Substitutions in a minibinder against a Conchiformibius adhesin

The target is an adhesin from Conchiformibius, or possibly one domain of it, with the sequence: MMKALKIFSAVALSAGLIASASAATSPINANKITKRANVSYTCQGGKHLTVSYGFNAAGVPVTATARVNGQNRVMRYDLNHSDNVSSFFKDARGYRLGASNIDSRNYRKASVMVTEPNNRIAFKSCMPR

The starting design is a 69-residue minibinder with the sequence: GIEALRELYPYFKKNYKKENLEKMKEVYYYARAMLKKMPKSKENAKKRKFLEELIMFLMEAIEDLELQQ

The predicted pose of the binder on its target:
Amino acid sequence: MMKALKIFSAVALSAGLIASASAATSPINANKITKRANVSYTCQGGKHLTVSYGFNAAGVPVTATARVNGQNRVMRYDLNHSDNVSSFFKDARGYRLGASNIDSRNYRKASVMVTEPNNRIAFKSCMPR
Amino acid sequence: GIEALRELYPYFKKNYKKENLEKMKEVYYYARAMLKKMPKSKENAKKRKFLEELIMFLMEAIEDLELQQ
């Protein structure tokens, strides 16, 4: 049963596809990754985690990818629950990464946690190296 | 204020139990609101770092304790 903060599960993503009605040009695609960066973490229990972040041209996160339970989990940025305090990422299976606010300039400073679909914390208190 | 949070953080570490879950949630949202309004400046750097650590701790504690029965 998912009992993590209800605000994490209430993502009604009304991602507006921007219609190109106005011109022969398209707006910047917010889902297009233009920069990737890896951060290594030391977590509680001596666990090690590496997260690969993807950012768009505006420096906003698009994805966080980490190996959890033997598989690479591609977790997409959760716009509805992220703010200037915390950045959240989730995949369709319910794997989640929570962090202090992340952008393309500060990502090396953020601490993170990774949670499994059953709400178990797979990686806890992860501090960047 | 922030001085109260500086006392509550070690208190919650020492009293890491489900009976404090609702108070941890209250403090979590309070700390988030405080950090949200705090400018990113050199003068606030230590306060902001403390709040970030407290918020992460509470997020983890709330998740852990809600899982327990």

Every structure and outcome below is a computed prediction, not a laboratory measurement.

The first trial makes the substitution Lys36→Ser in the binder's second helix. The lysine forms a salt bridge with the target's Asp83, makes a backbone hydrogen bond with Asn84 and rests against Val85. Of the two, the starting design is predicted to be the better binder by far, and it remains the incumbent, the best design so far. The variant cannot be placed reliably on the target. Serine is short and uncharged, so it probably gives up both the ion pair and the cover that lysine's hydrocarbon stem provides for the valine.

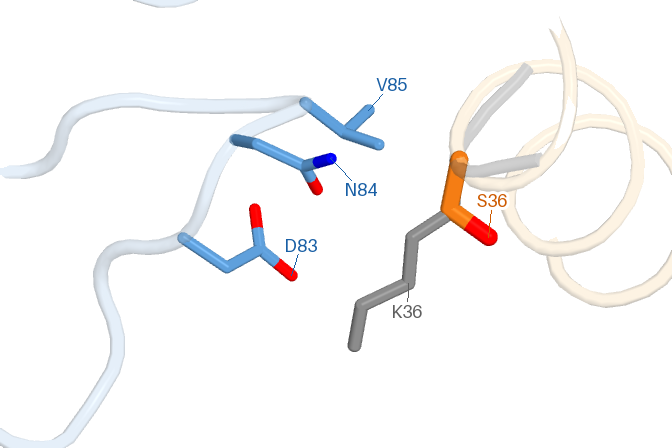
Lys36→Ser beside the target's Asp83, Asn84 and Val85, with the old side chain gray, the new one orange and target residues blue. Here and below, any dashes link polar atoms that lie close in one sampled model; some don't hold up in repeat predictions, and the text doesn't count them.

Met56→Phe changes a third-helix residue that lies against the target's Ala99, Ser111, Val112 and Met113. When phenylalanine goes in, predicted affinity rises, and the variant becomes the incumbent. The ring keeps the contacts with Ala99, Ser111 and Val112 but leaves Met113, which the binder's Glu63 now touches, while the binder's Met59 reaches the target's Gly98. A flat, rigid ring plausibly suits this stretch of strands, where small side chains leave room for it.

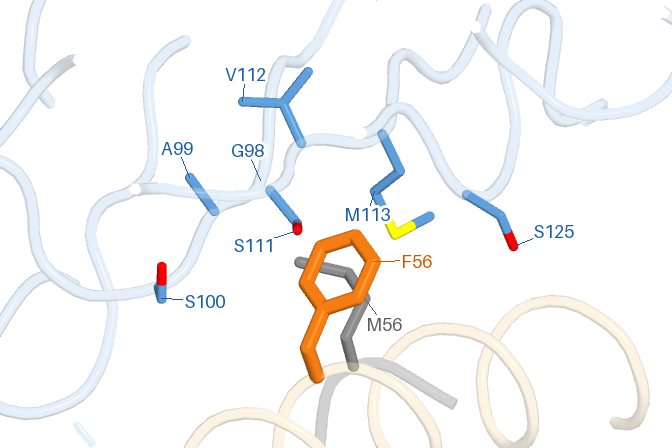
Met56→Phe among the target's Ala99, Ser111, Val112 and Met113.

The next trial pairs Tyr28→Arg, in the second helix, with Leu67→Ser, near the end of the third. The tyrosine touches the target's Ile7, and the leucine its Asn119 and Arg120. With both installed, the design is predicted to be a superior binder, and it takes over as incumbent. Arg28 only grazes the target's Phe88, and Ser67 stays against Asn119. Serine may suit that polar loop better than leucine does, but the contacts offer no clear explanation, and neither substitution can be credited alone.

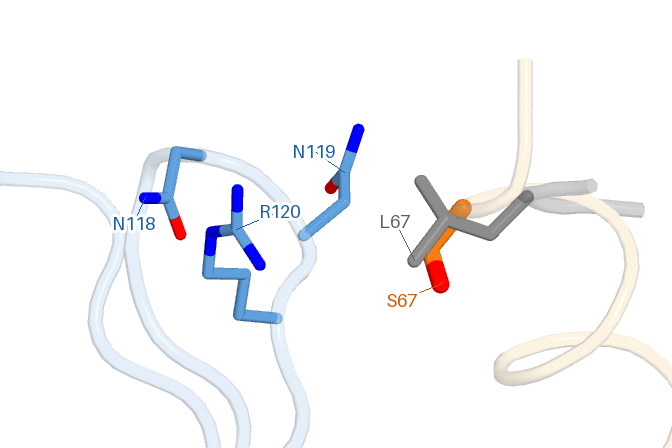
Leu67→Ser near the target's Asn118, Asn119 and Arg120.

Tyr16→Trp alters a binder loop residue that hydrogen-bonds to the target's Lys124. Between incumbent and variant, the prediction favors the incumbent, which stays. Tryptophan finds no lasting contact, and the binder's Asp64 loses touch with the target's Ile121. The indole cannot accept a hydrogen bond from lysine as a hydroxyl can, which may account for part of the decline.

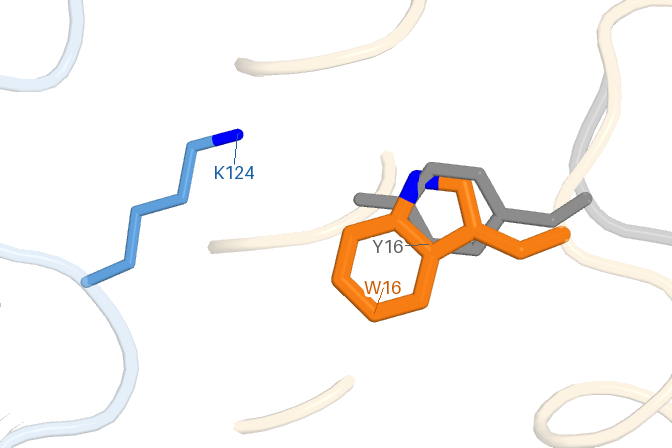
Tyr16→Trp and the target's Lys124.

Tyr16→Asp replaces the same partner of Lys124, this time together with Ala33→Ser at a second-helix position that has no regular contact with the target. When these go into the binder, predicted affinity falls sharply, and both are discarded. Neither new residue engages the target, the binder shifts, and its Glu60 no longer lies against Lys124. Aspartate has a charge that could attract the lysine but is probably too short to reach it; the serine's share in the result is unknown.

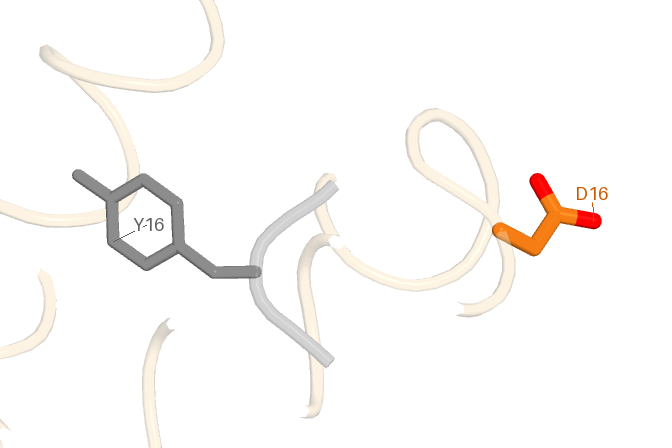
Tyr16→Asp, with no target residue near enough to be drawn.

Arg28→Leu and Arg32→Lys are tried together in the second helix. Arg28 brushes the target's Phe88, whereas Arg32 forms a salt bridge with Asp83, leans on Val85 and hydrogen-bonds to Ser86. So altered, the design is expected to be a far inferior binder, and the incumbent stands. No dependable binding arrangement emerges. Lysine keeps the charge but lacks the broad guanidinium group that can serve several partners at once. That is a likely cause, although the leucine may also contribute.

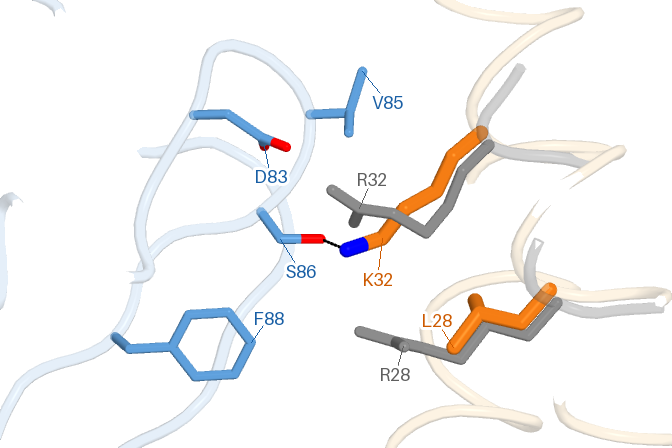
Arg32→Lys and Arg28→Leu facing the target's Asp83, Val85, Ser86 and Phe88.

Another trial combines Tyr29→Glu in the second helix with Asp64→Glu in the third. The tyrosine touches the target's Leu5, and the aspartate lies against Ile121 while pairing with the charge of Lys124. Of the two designs, the better predicted binder is the variant, which becomes the incumbent. Glu29 has no settled contact, and Glu64 keeps the same partners as the aspartate. Its extra methylene may let it reach the lysine more comfortably, but the contacts do not show which substitution is responsible.

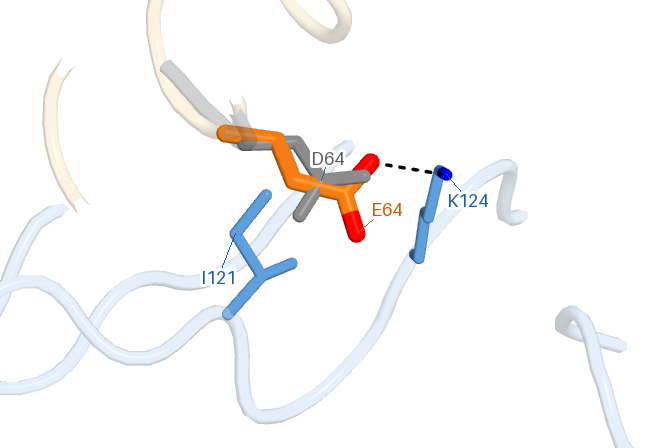
Asp64→Glu beside the target's Ile121 and Lys124.

Lys17→Asp and Lys40→Arg change binder loop residues, neither of which consistently touches the target. When both are introduced, predicted affinity holds about level, and the incumbent is kept. The new side chains also stay clear of the target, which is presumably why even a charge reversal passes with little effect.

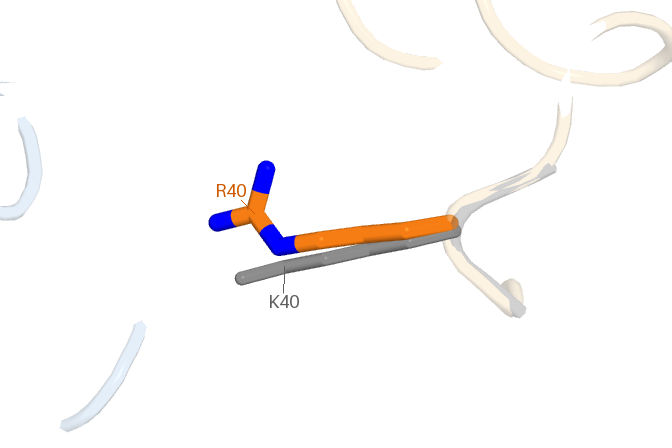
Lys40→Arg, with no target residue within drawing range.

Met59→Trp enlarges a third-helix residue that sits on the target's Phe88, Gly98 and Met113. With tryptophan installed, the design is predicted to be a roughly equivalent binder, so methionine stays. The indole meets the same residues. Nearby, the binder's Glu64 adds packing against the target's Lys124, while Glu63 loses Ile121. Glycine's lack of a side chain probably leaves space for the ring, but the extra bulk finds no new partner.

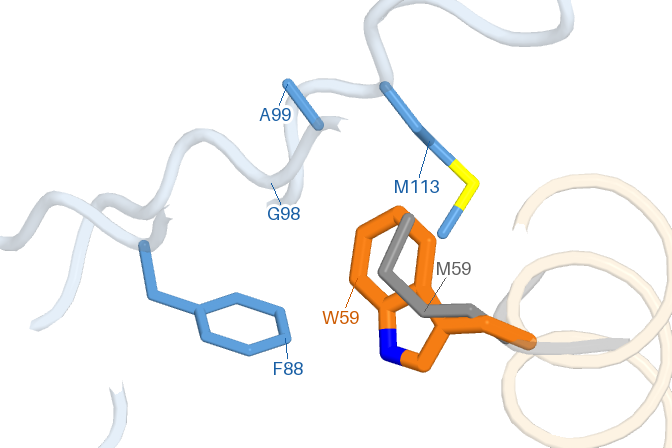
Met59→Trp against the target's Phe88, Gly98, Ala99 and Met113.

Lys36→Arg and Glu64→Lys involve both contacting helices. Lys36 pairs with the target's Asp83 and touches Val85, while Glu64 pairs with Lys124 and touches Ile121. Of incumbent and variant, the incumbent is much the better predicted binder and is retained. Arg36 keeps Val85 but not the salt bridge, and Lys64 merely skims Asn119. The binder shifts: its Lys49 and Glu52 reach the target's Ser125 and Ser100, respectively, but Arg32 loses its bond to Ser86, Ile55 leaves Val85 and Phe56 leaves Ser111. Repulsion between Lys64 and the target's Lys124 is a plausible cause, though the arginine is not tested separately.

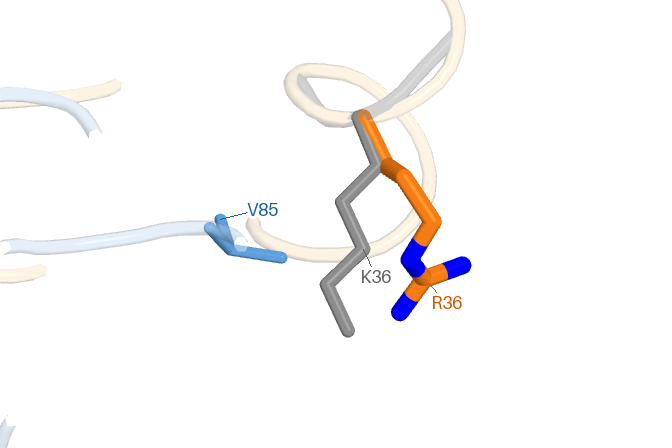
Lys36→Arg near the target's Val85.

Arg32→Asp is next combined with Glu60→Leu. Arg32 engages the target's Asp83, Val85 and Ser86. Glu60, in the third helix, rests on Met113 and Ser125 and hydrogen-bonds to both the side chain and the backbone of that serine. When this pair goes in, predicted affinity drops steeply, and the incumbent is unchanged. The variant has no trustworthy placement. Either substitution could be to blame, since aspartate would face the like charge of Asp83 and a leucine side chain cannot form hydrogen bonds.

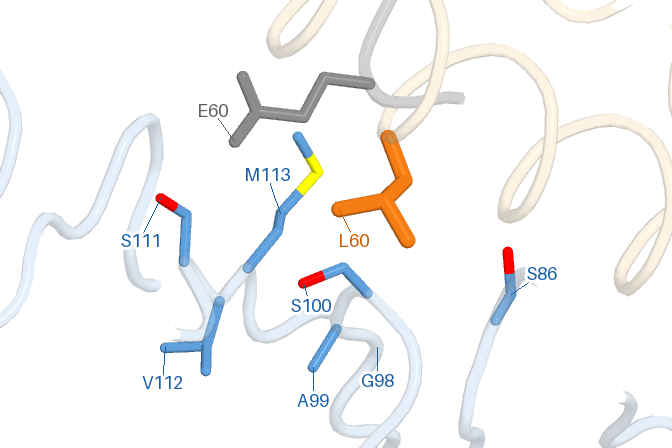
Glu60→Leu near the target's Ser100, Ser111, Val112 and Met113.

Met59→Thr and Glu64→Leu both fall in the third helix. The methionine covers the target's Phe88, Gly98 and Met113, and the glutamate meets Ile121 and Lys124. Carrying both, the design is expected to bind far more poorly, and it is set aside. How it would sit on the target is uncertain. Threonine is probably too short to cover the hydrophobic patch, and leucine offers the lysine no countercharge, but the two effects cannot be separated.

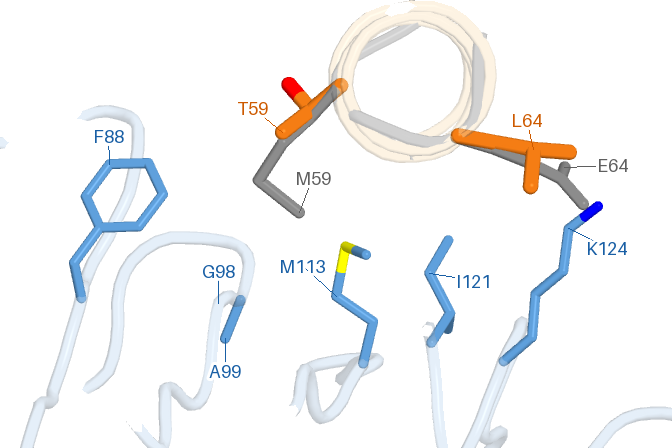
Met59→Thr and Glu64→Leu opposite the target's Phe88, Gly98, Met113, Ile121 and Lys124.

Tyr16→Gln accompanies Phe56→Leu in the following trial. The tyrosine bonds to the target's Lys124, and the phenylalanine lies on Ala99, Ser111 and Val112. Neither variant nor incumbent is clearly the better predicted binder, so the incumbent stays. Gln16 makes no stable contact, and Leu56 trades Ala99 for Met113. Smaller exchanges run both ways: the binder's Glu52 and Glu60 gain the target's Ser100 and Ile121, for instance, while Ile55 and Ser67 lose Val85 and Asn119. Leucine appears to be a workable hydrophobic filler here. The Tyr16 hydrogen bond is dispensable in this combination, so its loss may not fully explain the earlier results at that position.

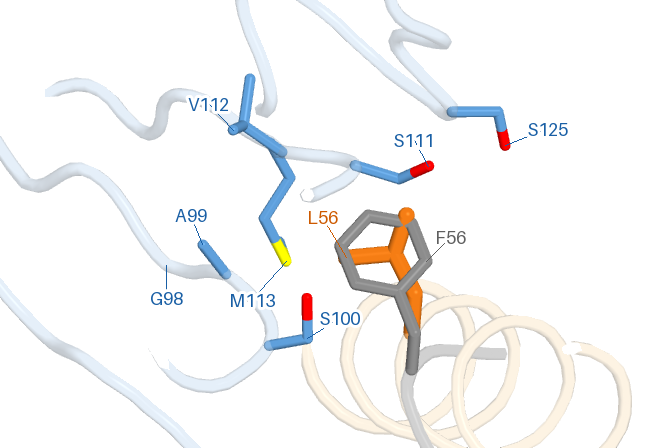
Phe56→Leu among the target's Ala99, Ser111, Val112 and Met113.

Arg32→Ser, made alone, replaces the binder residue that spans the target's Asp83, Val85 and Ser86. When serine goes in, predicted affinity falls, and arginine is retained. Ser32 keeps only a faint contact with Val85, without the salt bridge or the hydrogen bond. The binder's Met59 gains the target's Ala99 and Glu63 bonds to Thr115, but these apparently do not compensate. This isolated substitution supports the inference that arginine's reach and charge matter here.

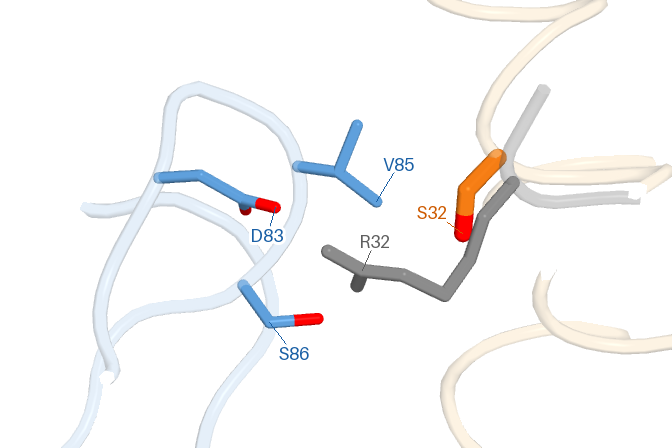
Arg32→Ser beside the target's Asp83, Val85 and Ser86.

Phe56→Met and Glu60→Ala lie a turn apart in the third helix. The ring touches the target's Ala99, Ser111 and Val112, and the glutamate touches Met113 and bonds to Ser125. With these installed, the design is predicted to be a much weaker binder, and neither is carried forward. Its position on the target is unresolved. Returning to methionine undoes an earlier gain, but the starting design has a defined interface with that residue, so the loss of Glu60's hydrogen bonds is the likelier main cause.

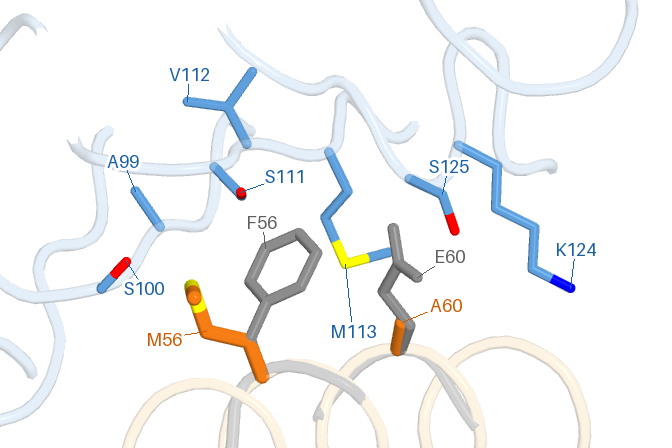
Phe56→Met and Glu60→Ala near the target's Ala99, Ser111, Val112, Met113 and Ser125.

Phe56→Tyr adds a hydroxyl to the ring over the target's Ala99, Ser111 and Val112, while Glu64→Thr replaces the partner of Ile121 and Lys124. Of the two designs, the incumbent is predicted to bind far better, and it keeps its place. Tyr56 preserves the packing and adds a hydrogen bond to the backbone of Val112. Thr64 touches and hydrogen-bonds to Lys124, but the salt bridge is gone, and both it and the binder's Glu63 are out of contact with Ile121. A neutral hydrogen bond may be a poor replacement for the ion pair, or burying the tyrosine hydroxyl may cost more than its bond repays.

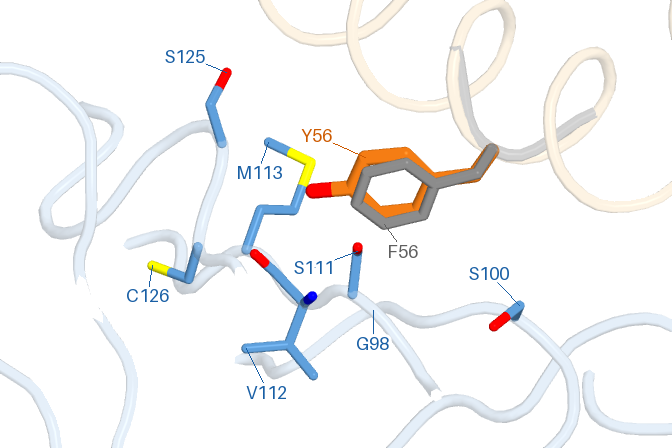
Phe56→Tyr near the target's Ser100, Ser111, Val112 and Met113.

Ile55→Val trims a third-helix side chain that touches the target's Val85. When valine goes in, predicted affinity is little changed, and isoleucine stays. Val55 makes only glancing contact with Val85 and Ser86, which suggests that close packing from this position contributes little.

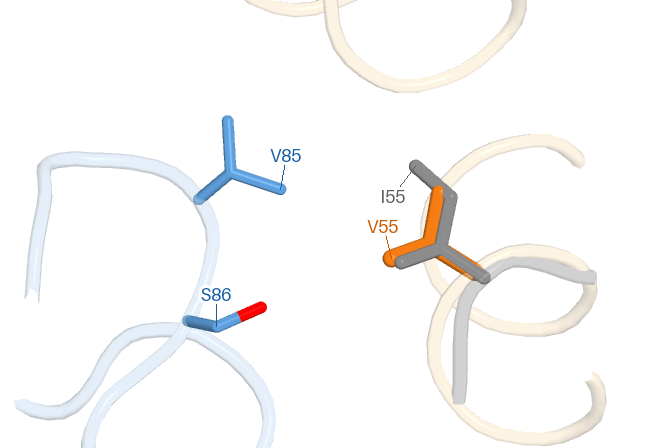
Ile55→Val near the target's Val85 and Ser86.

Glu60→Gln and Glu63→Phe replace neighboring acids on the third helix. Glu60 rests on the target's Met113 and bonds to Ser125; Glu63 forms a salt bridge with Arg96 and lies against Met113 and Ile121. With both in place, the design is expected to be a greatly inferior binder, and the incumbent remains. No credible complex is obtained. Glutamine keeps the shape of glutamate but accepts hydrogen bonds less strongly, and phenylalanine cannot balance the arginine's charge, so either could be responsible.

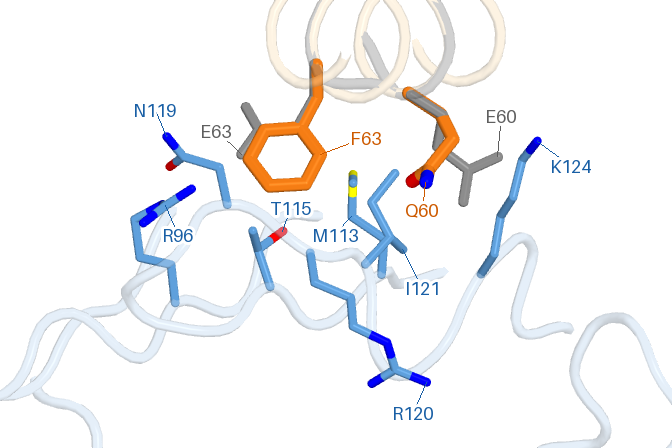
Glu60→Gln and Glu63→Phe facing the target's Arg96, Met113, Thr115, Ile121 and Lys124.

Leu35→Ala, in the second helix, is tried with Met59→Leu. Leu35 touches the target's Val85, and Met59 its Phe88, Gly98 and Met113. Between the two designs, the prediction favors the incumbent, and the pair is dropped. Both new residues keep their predecessors' partners. The binder's Arg28 takes over the bond to the target's Ser86 from Arg32, Lys36 packs against Asp83, Phe56 gains Met113 and Glu63 loses Ile121. Thinner cover of Val85 or a less adaptable branched side chain at position 59 may be at fault, but the contacts do not settle it.

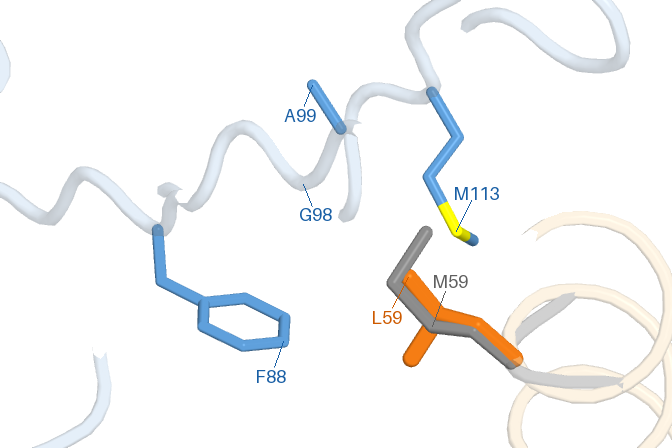
Met59→Leu against the target's Phe88, Gly98, Ala99 and Met113.

The best design overall carries Tyr28→Arg, Tyr29→Glu, Met56→Phe, Asp64→Glu and Leu67→Ser. It is predicted to bind far better than the starting design, with a confidently modelled interface, and its sequence is: GIEALRELYPYFKKNYKKENLEKMKEVREYARAMLKKMPKSKENAKKRKFLEELIFFLMEAIEELESQQ

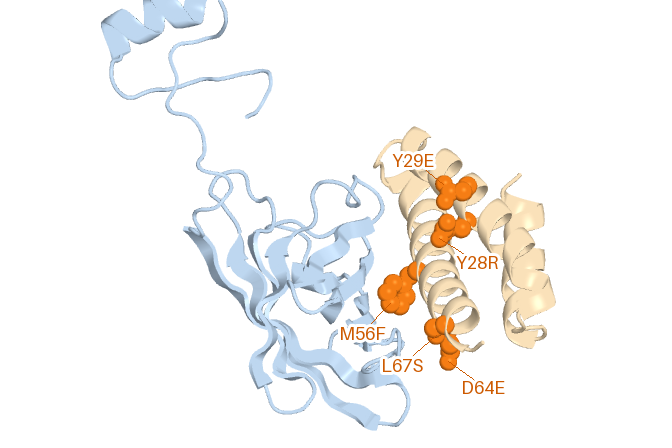
The final complex, with the target pale blue, the binder pale orange and the side chains that differ from the start as orange spheres.

Against this adhesin, the predictions favor a hydrophobic center flanked by matched charges. At the center, binder position 56 does better with phenylalanine than methionine over the target's Ala99, Ser111 and Val112, with leucine tolerated in one combination. Position 59 suits a large hydrophobic side chain, methionine or tryptophan, over Phe88, Gly98 and Met113. On one flank, the target's Asp83 and Val85 call for long, positive side chains, the binder's Arg32 and Lys36, with Leu35 adding cover for the valine. On the other, the predictions favor the binder's Glu60, Glu63 and Glu64, facing the target's Ser125, Arg96 and Lys124, respectively, although the evidence for these comes from paired substitutions.

Binder positions 17, 40 and 55 tolerate the changes tried, and tyrosine is preferred to tryptophan at position 16. The predictions argue against shortening the basic residues at 32 and 36, removing the acids at 60, 63 and 64, or setting like charges opposite the target's Asp83 and Lys124.